Antibody variants against an Imm33-like domain-containing protein

The target is an Imm33-like domain-containing protein from Pseudomonadota, and the binder is an antibody Fv, a pair of heavy-chain and light-chain variable domains. All structures and outcomes here are computed, and none is measured in a laboratory.

Target sequence: MTAPTAPTPQQKAVCDRYGLPVLVPEDMIAVALATLGRSPIYGTRIALPEGGNVSWFIHCGDYSDAEDFYQPVHAEHLHERLPHVMNYLCLPAGARFIIDTEGYEDVWIEAPDPGTAEAP

Starting design: VH: QVQLVQSGAEVKKPGASVKVSCKGSGYKFNRGNLHWVRQAPGQRLEWIGEIDPYFNKTKYNQKFKGRVTLTVDISASTAYMELSSLRSEDTAVYYCARRGPYGGNEKVKIIWGQGTLVTVSS VL: DVVMTQSPLSLPVTPGEPASISCRSSQSVEYSYGINLLNWYLQKPGQSPQLLIYGASNRASGVPDRFSGSGSGTDFTLKISRVEAEDVGVYYCMQSLQIPYTFGQGTKVEIK

Structure prediction before any mutation:
């Protein structure tokens, strides 16, 4: 096992398709493990908080606001359970995506609402 | 093909309410934000708000807060915008819009409804 | 609210000639370096708006190469390298950095 490395050509291609800069992900990603195997797959990348080590939040199917909905996982292990998301991990802070296994893809930037607390 | 089809024109009196529908077809409706925008005659476009049907979250232009409600019926693939306490200056064409589902290798697109004329006259 | 100001408001053009539309925002619409939340729309006569440019410089799906966007921060430009008859309509810039999302006044492009 190795630490995350430079963006792959596929990761650069997603960023290029949407006209977005490349941002290498942190080693840790928040994943709703109980939702794996469901569709579609949702990703949200927030600006990394000071002192924080997670900016990506990924879940499948229905969302829950339970405190234990997300669990931290190493980005390098994610391909084993969620291979479809690997190409999207270099999208910049503010990015959101919705994808599925049948070719659906939507990617956009959404700034946090200035009047509310930032959350995924 | 993804389409947004809106309900027909409405004529209302001041003080009444109107509820405009926006029916989507072609993809699962619970994906992506749906926006509402209006255009009074001869005026610029004006953003009313958006609804994220998946996270059940709304954002409103504060100009309309207290008078506008955005809702979604996922099973009917239909979004609604209800505007209450109507005034003559609410006369406008009302549009719904969303980012289109990416169908393979397409770039970003936005799908717009055809617009709904709401006329408020005394 | 972020005020979006377009110039000119009326732009008569000769087909085949270039056109340029300016949009200024009352405050920066840059979310982060290289990401400006600024869109351009075209509303053709009797039609709903359509997206031309997103993120200041990225052409939307199906938009011809003659349309290009540039700028950052508070100053943005839409250019049409060779205007065609089908390009007539009202062009709007819009910012999506801060709610409420706001549009410019519009620039009416029409054939001389």
């Amino acid at each position: 096992m190795t630490a995350p490395t430079a963006p792959t050509p596929q990761q650069k291609a997603v960023c290029d398709r949407y006209g977005l800069p490349v941002l290498v992900p942190e080693d840790m990603i928040a994943v709703a493990l109980a939702t794996l195997g469901r569709s579609p797959i949702y990703g949200t990348r927030i600006a990394l908080p000071e002192g924080g080590n997670v900016s990506w939040f990924i879940h499948c199917g229905d969302y829950s606001d339970a405190e234990d909905f997300y669990q931290p996982v190493h980005a390098e292990h994610l391909h084993e359970r969620l291979p479809h998301v690997m190409n999207y991990l270099c999208l910049p802070a503010g990015a959101r995506f919705i994808i599925d296994t049948e070719g659906y893809e939507d990617v956009w930037i959404e700034a946090p609402d200035p009047g509310t607390a930032e959350a995924p | 093909q993804v389409q947004l089809v809106q309900s027909g024109a409405e004529v209302k009196k001041p003080g009444a309410s109107v509820k405009v529908s926006c029916k989507g077809s072609g993809y699962k409706f619970n994906r992506g934000n749906l926006h509402w925008v209006r255009q009074a005659p001869g005026q610029r476009l004006e953003w009313i708000g958006e609804i994220d049907p998946y996270f059940n979250k709304t954002k409103y232009n504060q100009k309309f807060k207290g008078r506008v409600t955005l809702t979604v019926d996922i099973s009917a693939s239909t979004a609604y915008m209800e505007l209450s306490s109507l005034r003559s200056e609410d006369t406008a064409v009302y549009y719904c819009a969303r980012r289109g589902p990416y169908g393979g290798n397409e770039k970003v697109k936005i799908i717009w409804g055809q617009g709904t004329l709401v006329t408020v006259s005394s | 609210d972020v005020v979006m100001t377009q110039s000119p408001l009326s732009l008569p053009v000769t087909p085949g000639e270039p056109a340029s539309i300016s949009c200024r925002s009352s405050q920066s619409v840059e979310y982060s370096y290289g990401i400006n939340l600024l869109n351009w729309y075209l509303q053709k006569p009797g039609q709903s708006p359509q997206l031309l440019i997103y993120g200041a410089s990225n052409r939307a799906s199906g938009v011809p190469d003659r349309f290009s966007g540039s700028g950052s921060g508070t100053d943005f430009t839409l250019k049409i390298s060779r205007v065609e008859a089908e390009d007539v309509g009202v062009y709007y810039c819009m910012q999506s950095l801060q709610i409420p999302y706001t549009f410019g006044q519009g620039t009416k492009v029409e054939i001389k």

Residues are numbered sequentially along each chain, not by an antibody convention. In the starting model, heavy-chain R31 and R99 form salt bridges with target D100 and D106, respectively. In the CDR-H2 loop, heavy-chain Y54 and F55 lie against target Y42 and G61 to Y63, while heavy-chain K59 pairs with target E110. The light-chain contribution is mostly hydrophobic: its Y31, I35 and L37, all in CDR-L1, gather around target I109. Each trial edits the incumbent, the best design so far, and is judged against it.

1. Heavy-chain R31D and R99K together come out far behind in the prediction. In the incumbent, these arginines supplement their salt bridges by resting on target P40 and Y104 (heavy-chain R31) and target W108 (heavy-chain R99). Aspartate would face a like charge at target D100, and lysine lacks arginine's broad, flat tip. Either could hurt, but the variant cannot be placed reliably on the target, and the starting design stays.

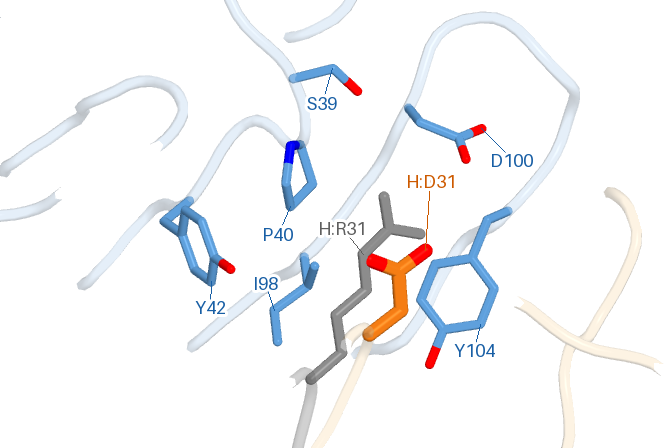
Heavy-chain R31D, with the old side chain in gray, the new one in orange, and target residues including P40, D100 and Y104 in blue. The close-ups each come from a single predicted structure, whose polar contacts are dashed; some don't hold up in repeat predictions, and the text doesn't count them.

2. Light-chain I99D, in CDR-L3, has a neutral predicted effect and is not kept. Neither side chain holds a consistent contact with the target, which may explain why such a sharp chemical change is tolerated. A new hydrogen bond from heavy-chain N105 to target R17 brings no clear benefit.

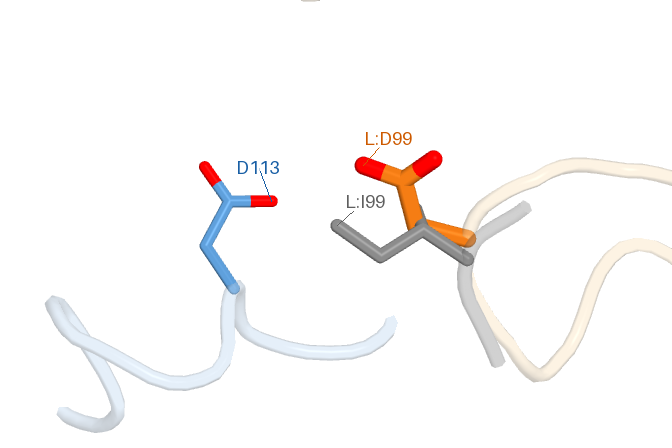
Light-chain I99D, shown with target D113.

3. Heavy-chain Y102L, in CDR-H3, comes out level in the prediction, so the incumbent stands. Tyrosine lies against target E105, and their backbones share a hydrogen bond. Leucine gives up both interactions and leans on target Y18 instead, apparently an even trade.

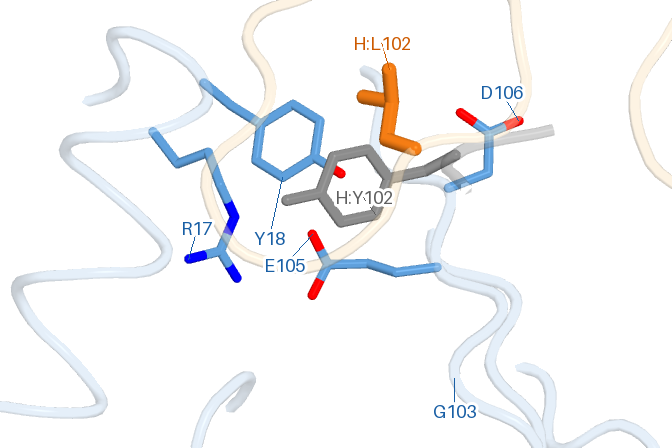
Heavy-chain Y102L with target Y18, E105 and D106.

4. Light-chain I35N is predicted to destabilize the complex severely and is dropped. Isoleucine sits among target P21, P92 and I109, a nonpolar patch. No dependable binding arrangement emerges for the variant. A likely reason is that asparagine's amide would have to shed water there without finding good hydrogen-bond partners.

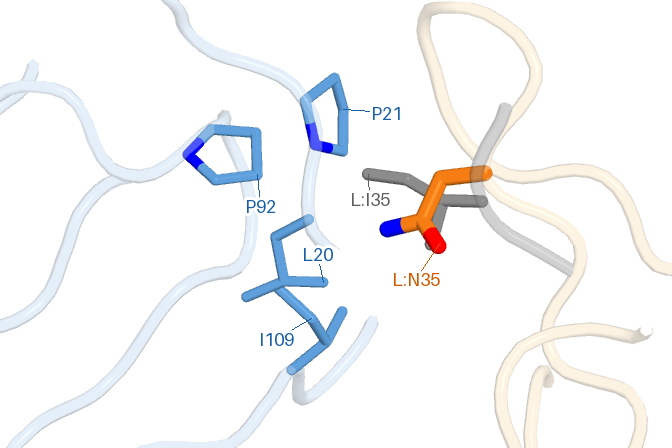
Light-chain I35N with target L20, P21, P92 and I109.

5. For heavy-chain R99V and K107W, both in CDR-H3, the predicted effect is negative, and neither is kept. Valine loses arginine's salt bridge to target D106 and its contact with target W108, while tryptophan, like the lysine before it, finds no lasting partner. The antibody shifts, gaining interactions with target R96 and E110 but losing some at G61, Y104 and Y18. The missing arginine is the likelier cause, though the paired edits leave that open.

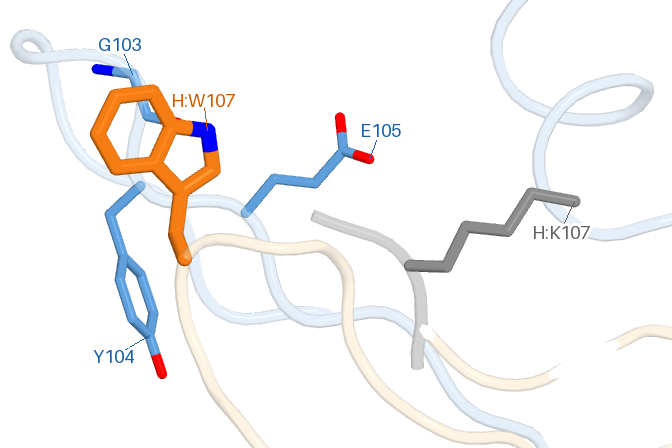
Heavy-chain K107W with target G103, Y104 and E105, the old binder superimposed on the new pose.

6. Heavy-chain K107R leaves the prediction essentially unchanged and is not adopted. Lysine has no regular contact, and arginine only grazes target R17. Exchanging one positive side chain for another seems to matter little at this edge of the interface.

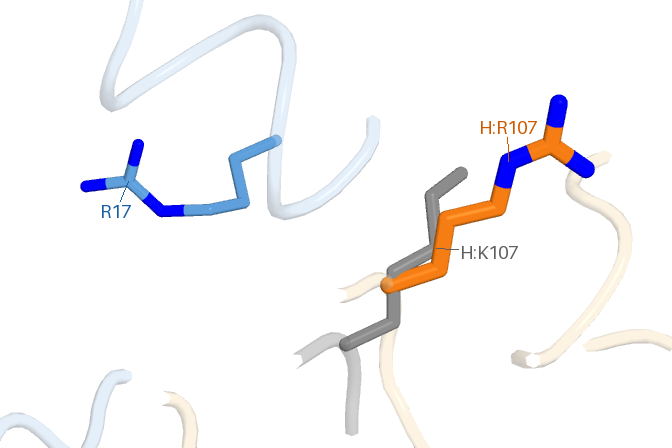
Heavy-chain K107R, shown with target R17.

7. Light-chain Y31E has a strongly negative predicted effect and is discarded. The tyrosine spreads across target A93, G94, I109, A111 and P112, a largely nonpolar surface. Glutamate offers no ring to cover it and brings a charge that is costly to bury. That reasoning rests on the old contacts, since the variant's position on the target is uncertain.

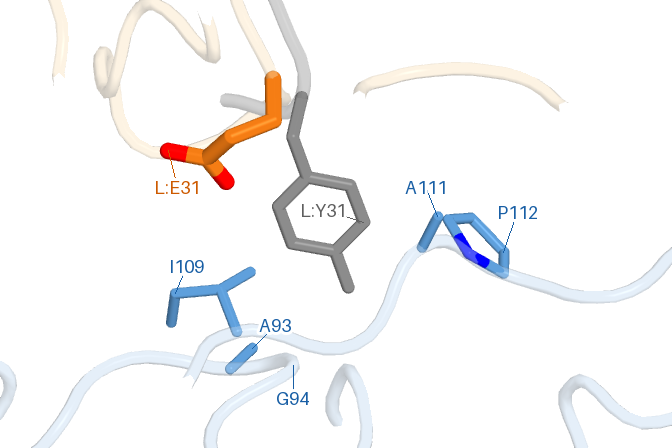
Light-chain Y31E with target A93, G94, I109, A111 and P112.

8. Heavy-chain Y102G comes out ahead in the prediction and becomes the incumbent. Glycine loses tyrosine's packing against target E105 but keeps the backbone hydrogen bond to it, which needs no side chain. No added contact explains the gain. Perhaps glycine's flexibility lets CDR-H3 settle in a way that neither tyrosine nor leucine allows.

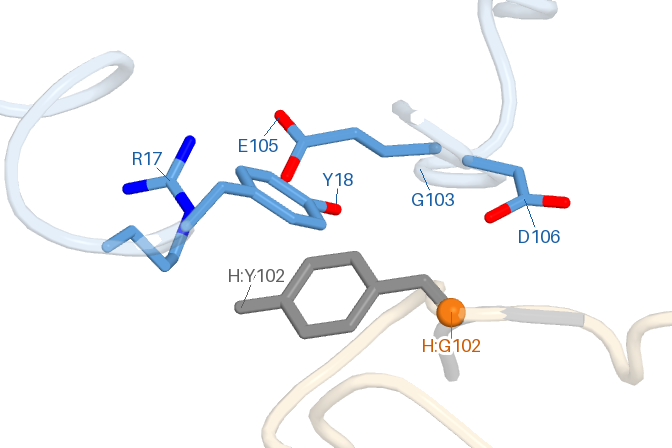
Heavy-chain Y102G with target Y18, E105 and D106.

9. Heavy-chain G102Y with light-chain I99V is predicted to destabilize the complex, so the incumbent holds. The restored tyrosine keeps the backbone bond to target E105 and adds packing against target Y18 and D106. Valine loses a contact that light-chain I99 now makes with target D113. The result fits the preference for glycine in trial 8, although valine may share the blame.

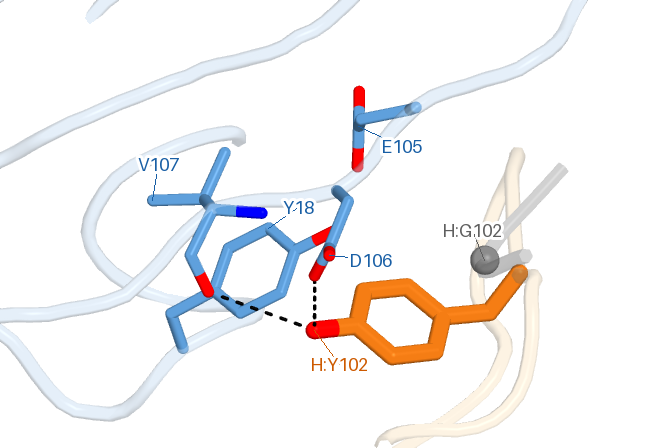
Heavy-chain G102Y with target Y18, E105, D106 and V107.

10. Heavy-chain F55I falls behind in the prediction and is set aside. In the incumbent, this phenylalanine reaches target Y63, R96 and P120, whereas isoleucine retains only target Y63. Hydrophobicity alone seems insufficient here, probably because a shorter, branched side chain cannot span the surface that the flat ring covers.

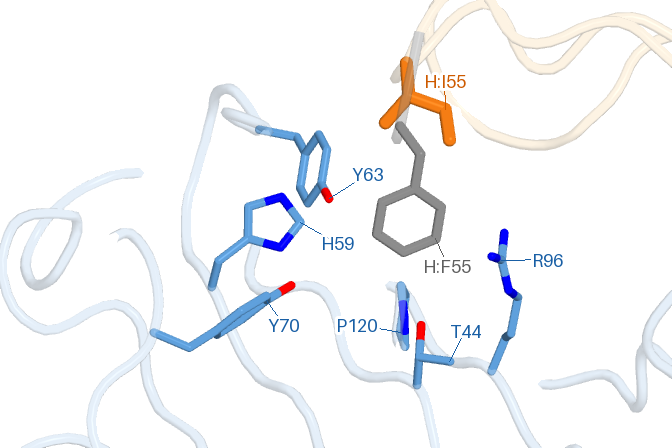
Heavy-chain F55I with target H59, Y63, R96 and P120.

11. The predicted effect of light-chain Y33N, in CDR-L1, is neutral, and tyrosine stays. The ring only brushes target P21, while asparagine makes a hydrogen bond to the backbone of target A93. Meanwhile, light-chain Y31 loses its packing against that same alanine, so gain and loss may cancel.

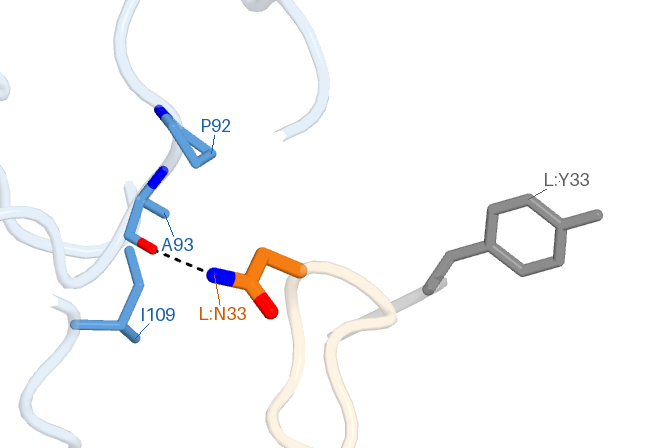
Light-chain Y33N with target P92, A93 and I109, the old binder superimposed on the new pose.

12. Heavy-chain R31E and G100D, combined with light-chain I35V, come out behind in the prediction and are not kept. Glutamate loses arginine's salt bridge to target D100 and only skims target P40 and Y42. The new aspartate finds no partner where glycine lightly touches target D106, and valine meets the same residues as isoleucine. The antibody also moves, breaking the salt bridge to target E110 and the backbone bond to target E105. Repulsion from this acidic surface is plausible, but no single edit is isolated.

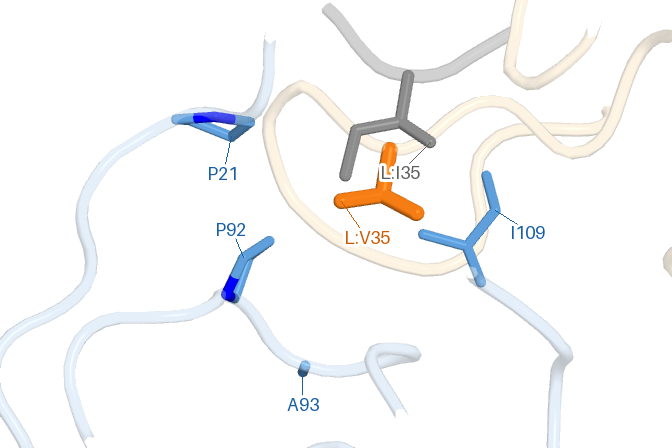
Light-chain I35V with target P21, P92, A93 and I109.

13. Heavy-chain R31Y and light-chain Y31F are together predicted to stabilize the complex, and both enter the incumbent. The new tyrosine preserves arginine's packing against target P40, I98 and Y104, replacing the salt bridge to target D100 with a hydrogen bond. Phenylalanine still covers target G94, I109, A111 and P112, though it loses A93, and nearby light-chain Y33 gains contact with target L23. The credit cannot be divided, but neither the old positive charge nor the old hydroxyl appears essential.

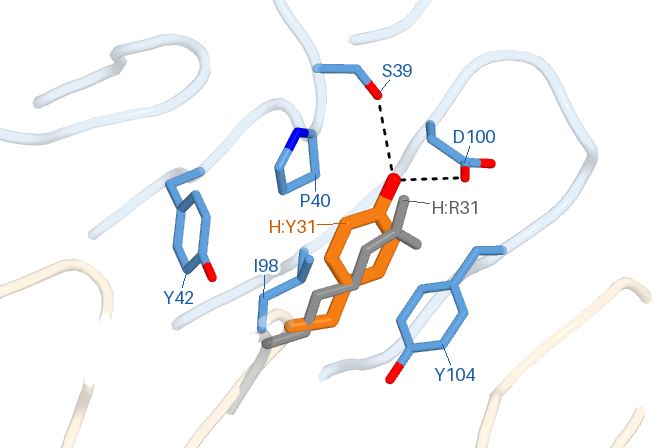
Heavy-chain R31Y with target P40, I98, D100 and Y104.

14. Combining heavy-chain N105F with light-chain Y33N and I99D has a negative predicted effect, leaving the incumbent in place. Phenylalanine loses a glancing contact with target R17. Light-chain N33 trades packing against target L23 for a hydrogen bond to the backbone of target A93, and light-chain D99 sits near the like charge of target D113. Both light-chain edits are neutral alone on earlier incumbents, so the cost may come from the phenylalanine, the changed surroundings or the combination.

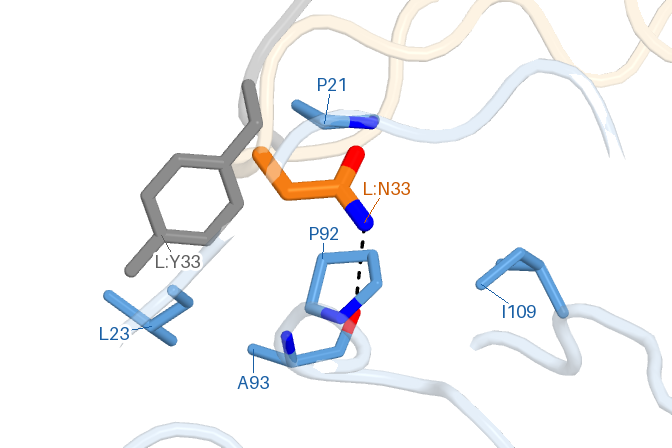
Light-chain Y33N with target P21, L23, P92 and A93.

15. With heavy-chain N33P, K57R and N105S, the predicted effect is positive, and all three are carried forward. In CDR-H1, proline rests against target W108, where asparagine offers just a faint touch on target E110. In CDR-H2, arginine replaces an unengaged lysine and hydrogen-bonds to the backbone of target P120, despite approaching positively charged target R96. Serine gives up a marginal contact with target R17. The new packing and hydrogen bond could each help, but their separate effects are unknown.

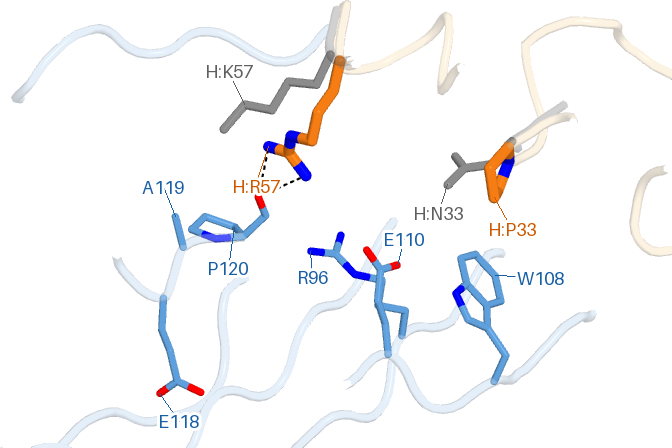
Heavy-chain K57R and N33P with target R96, W108, E110 and P120.

16. Light-chain Y54F, a framework edit, draws level with the incumbent in the prediction and is not retained. Tyrosine lightly touches target R17 and Y18, while phenylalanine sits more fully against the latter. Removing the hydroxyl seems to cost little, and the closer ring contact earns no clear advantage.

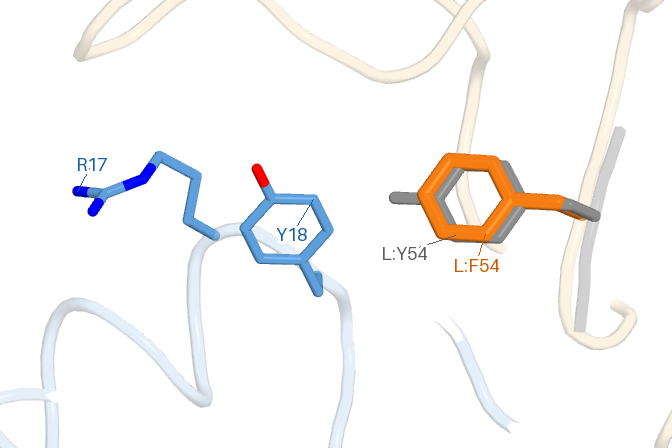
Light-chain Y54F with target R17 and Y18.

17. Heavy-chain G32Y and F55T are predicted to destabilize the complex greatly, and both are dropped. Where glycine makes only slight contact, tyrosine presses against target I98 and hydrogen-bonds to target Y104 and D106. Threonine, however, loses phenylalanine's hold on target Y42, H59, Y63 and P120. Heavy-chain Y31 also loses its hydrogen bond to target D100, and heavy-chain P33 leaves target W108. Removing the ring probably hurts, as in trial 10, and the added bulk in CDR-H1 may displace its neighbours.

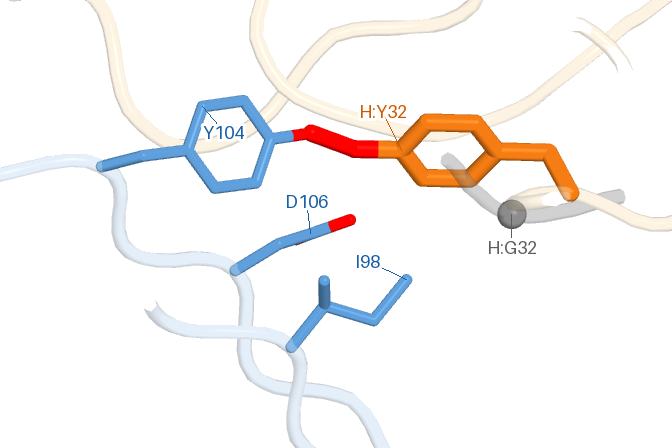
Heavy-chain G32Y with target I98, Y104 and D106.

The best design overall is the incumbent from trial 15. It carries heavy-chain R31Y, N33P, K57R, Y102G and N105S, plus light-chain Y31F. It comes out far ahead of the start in the prediction, and its interface is modelled with confidence.

Final design: VH: QVQLVQSGAEVKKPGASVKVSCKGSGYKFNYGPLHWVRQAPGQRLEWIGEIDPYFNRTKYNQKFKGRVTLTVDISASTAYMELSSLRSEDTAVYYCARRGPGGGSEKVKIIWGQGTLVTVSS VL: DVVMTQSPLSLPVTPGEPASISCRSSQSVEFSYGINLLNWYLQKPGQSPQLLIYGASNRASGVPDRFSGSGSGTDFTLKISRVEAEDVGVYYCMQSLQIPYTFGQGTKVEIK

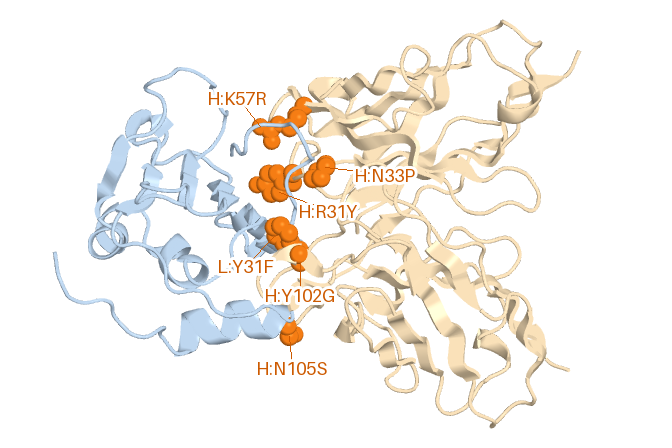
The whole final complex, with the target in pale blue, the binder in pale orange, and side chains that differ from the start as orange spheres.

On the light-chain side, the predictions favor nonpolar cover for the surface around target I109. That means an aromatic ring at light-chain position 31 and isoleucine at 35, supported by light-chain L37. Glutamate at the first position or asparagine at the second is each enough for a large predicted loss.

On the heavy-chain side, they favor packing combined with polar partners for the target's acidic residues. Heavy-chain Y31 covers target P40, I98 and Y104 while hydrogen-bonding to D100. Heavy-chain R99 pairs with target D106 and lies against W108, and heavy-chain K59, never edited here, pairs with target E110 and D113. Heavy-chain Y54 and F55 supply rings for the region around target Y42 and H59, with phenylalanine preferred over isoleucine at the second position. Glycine is the best residue tried at heavy-chain position 102, although in the final model the backbone bond to target E105 comes from neighbouring heavy-chain G103. Heavy-chain P33, R57 and S105 are supported only as a group.

The predictions argue against putting polar side chains at the centre of the hydrophobic patch or removing the ring of heavy-chain F55. Less directly, since the evidence comes from combined edits, they also discourage an acid at heavy-chain position 31 and replacing heavy-chain R99. New contacts elsewhere do not reliably make up for losing these central ones.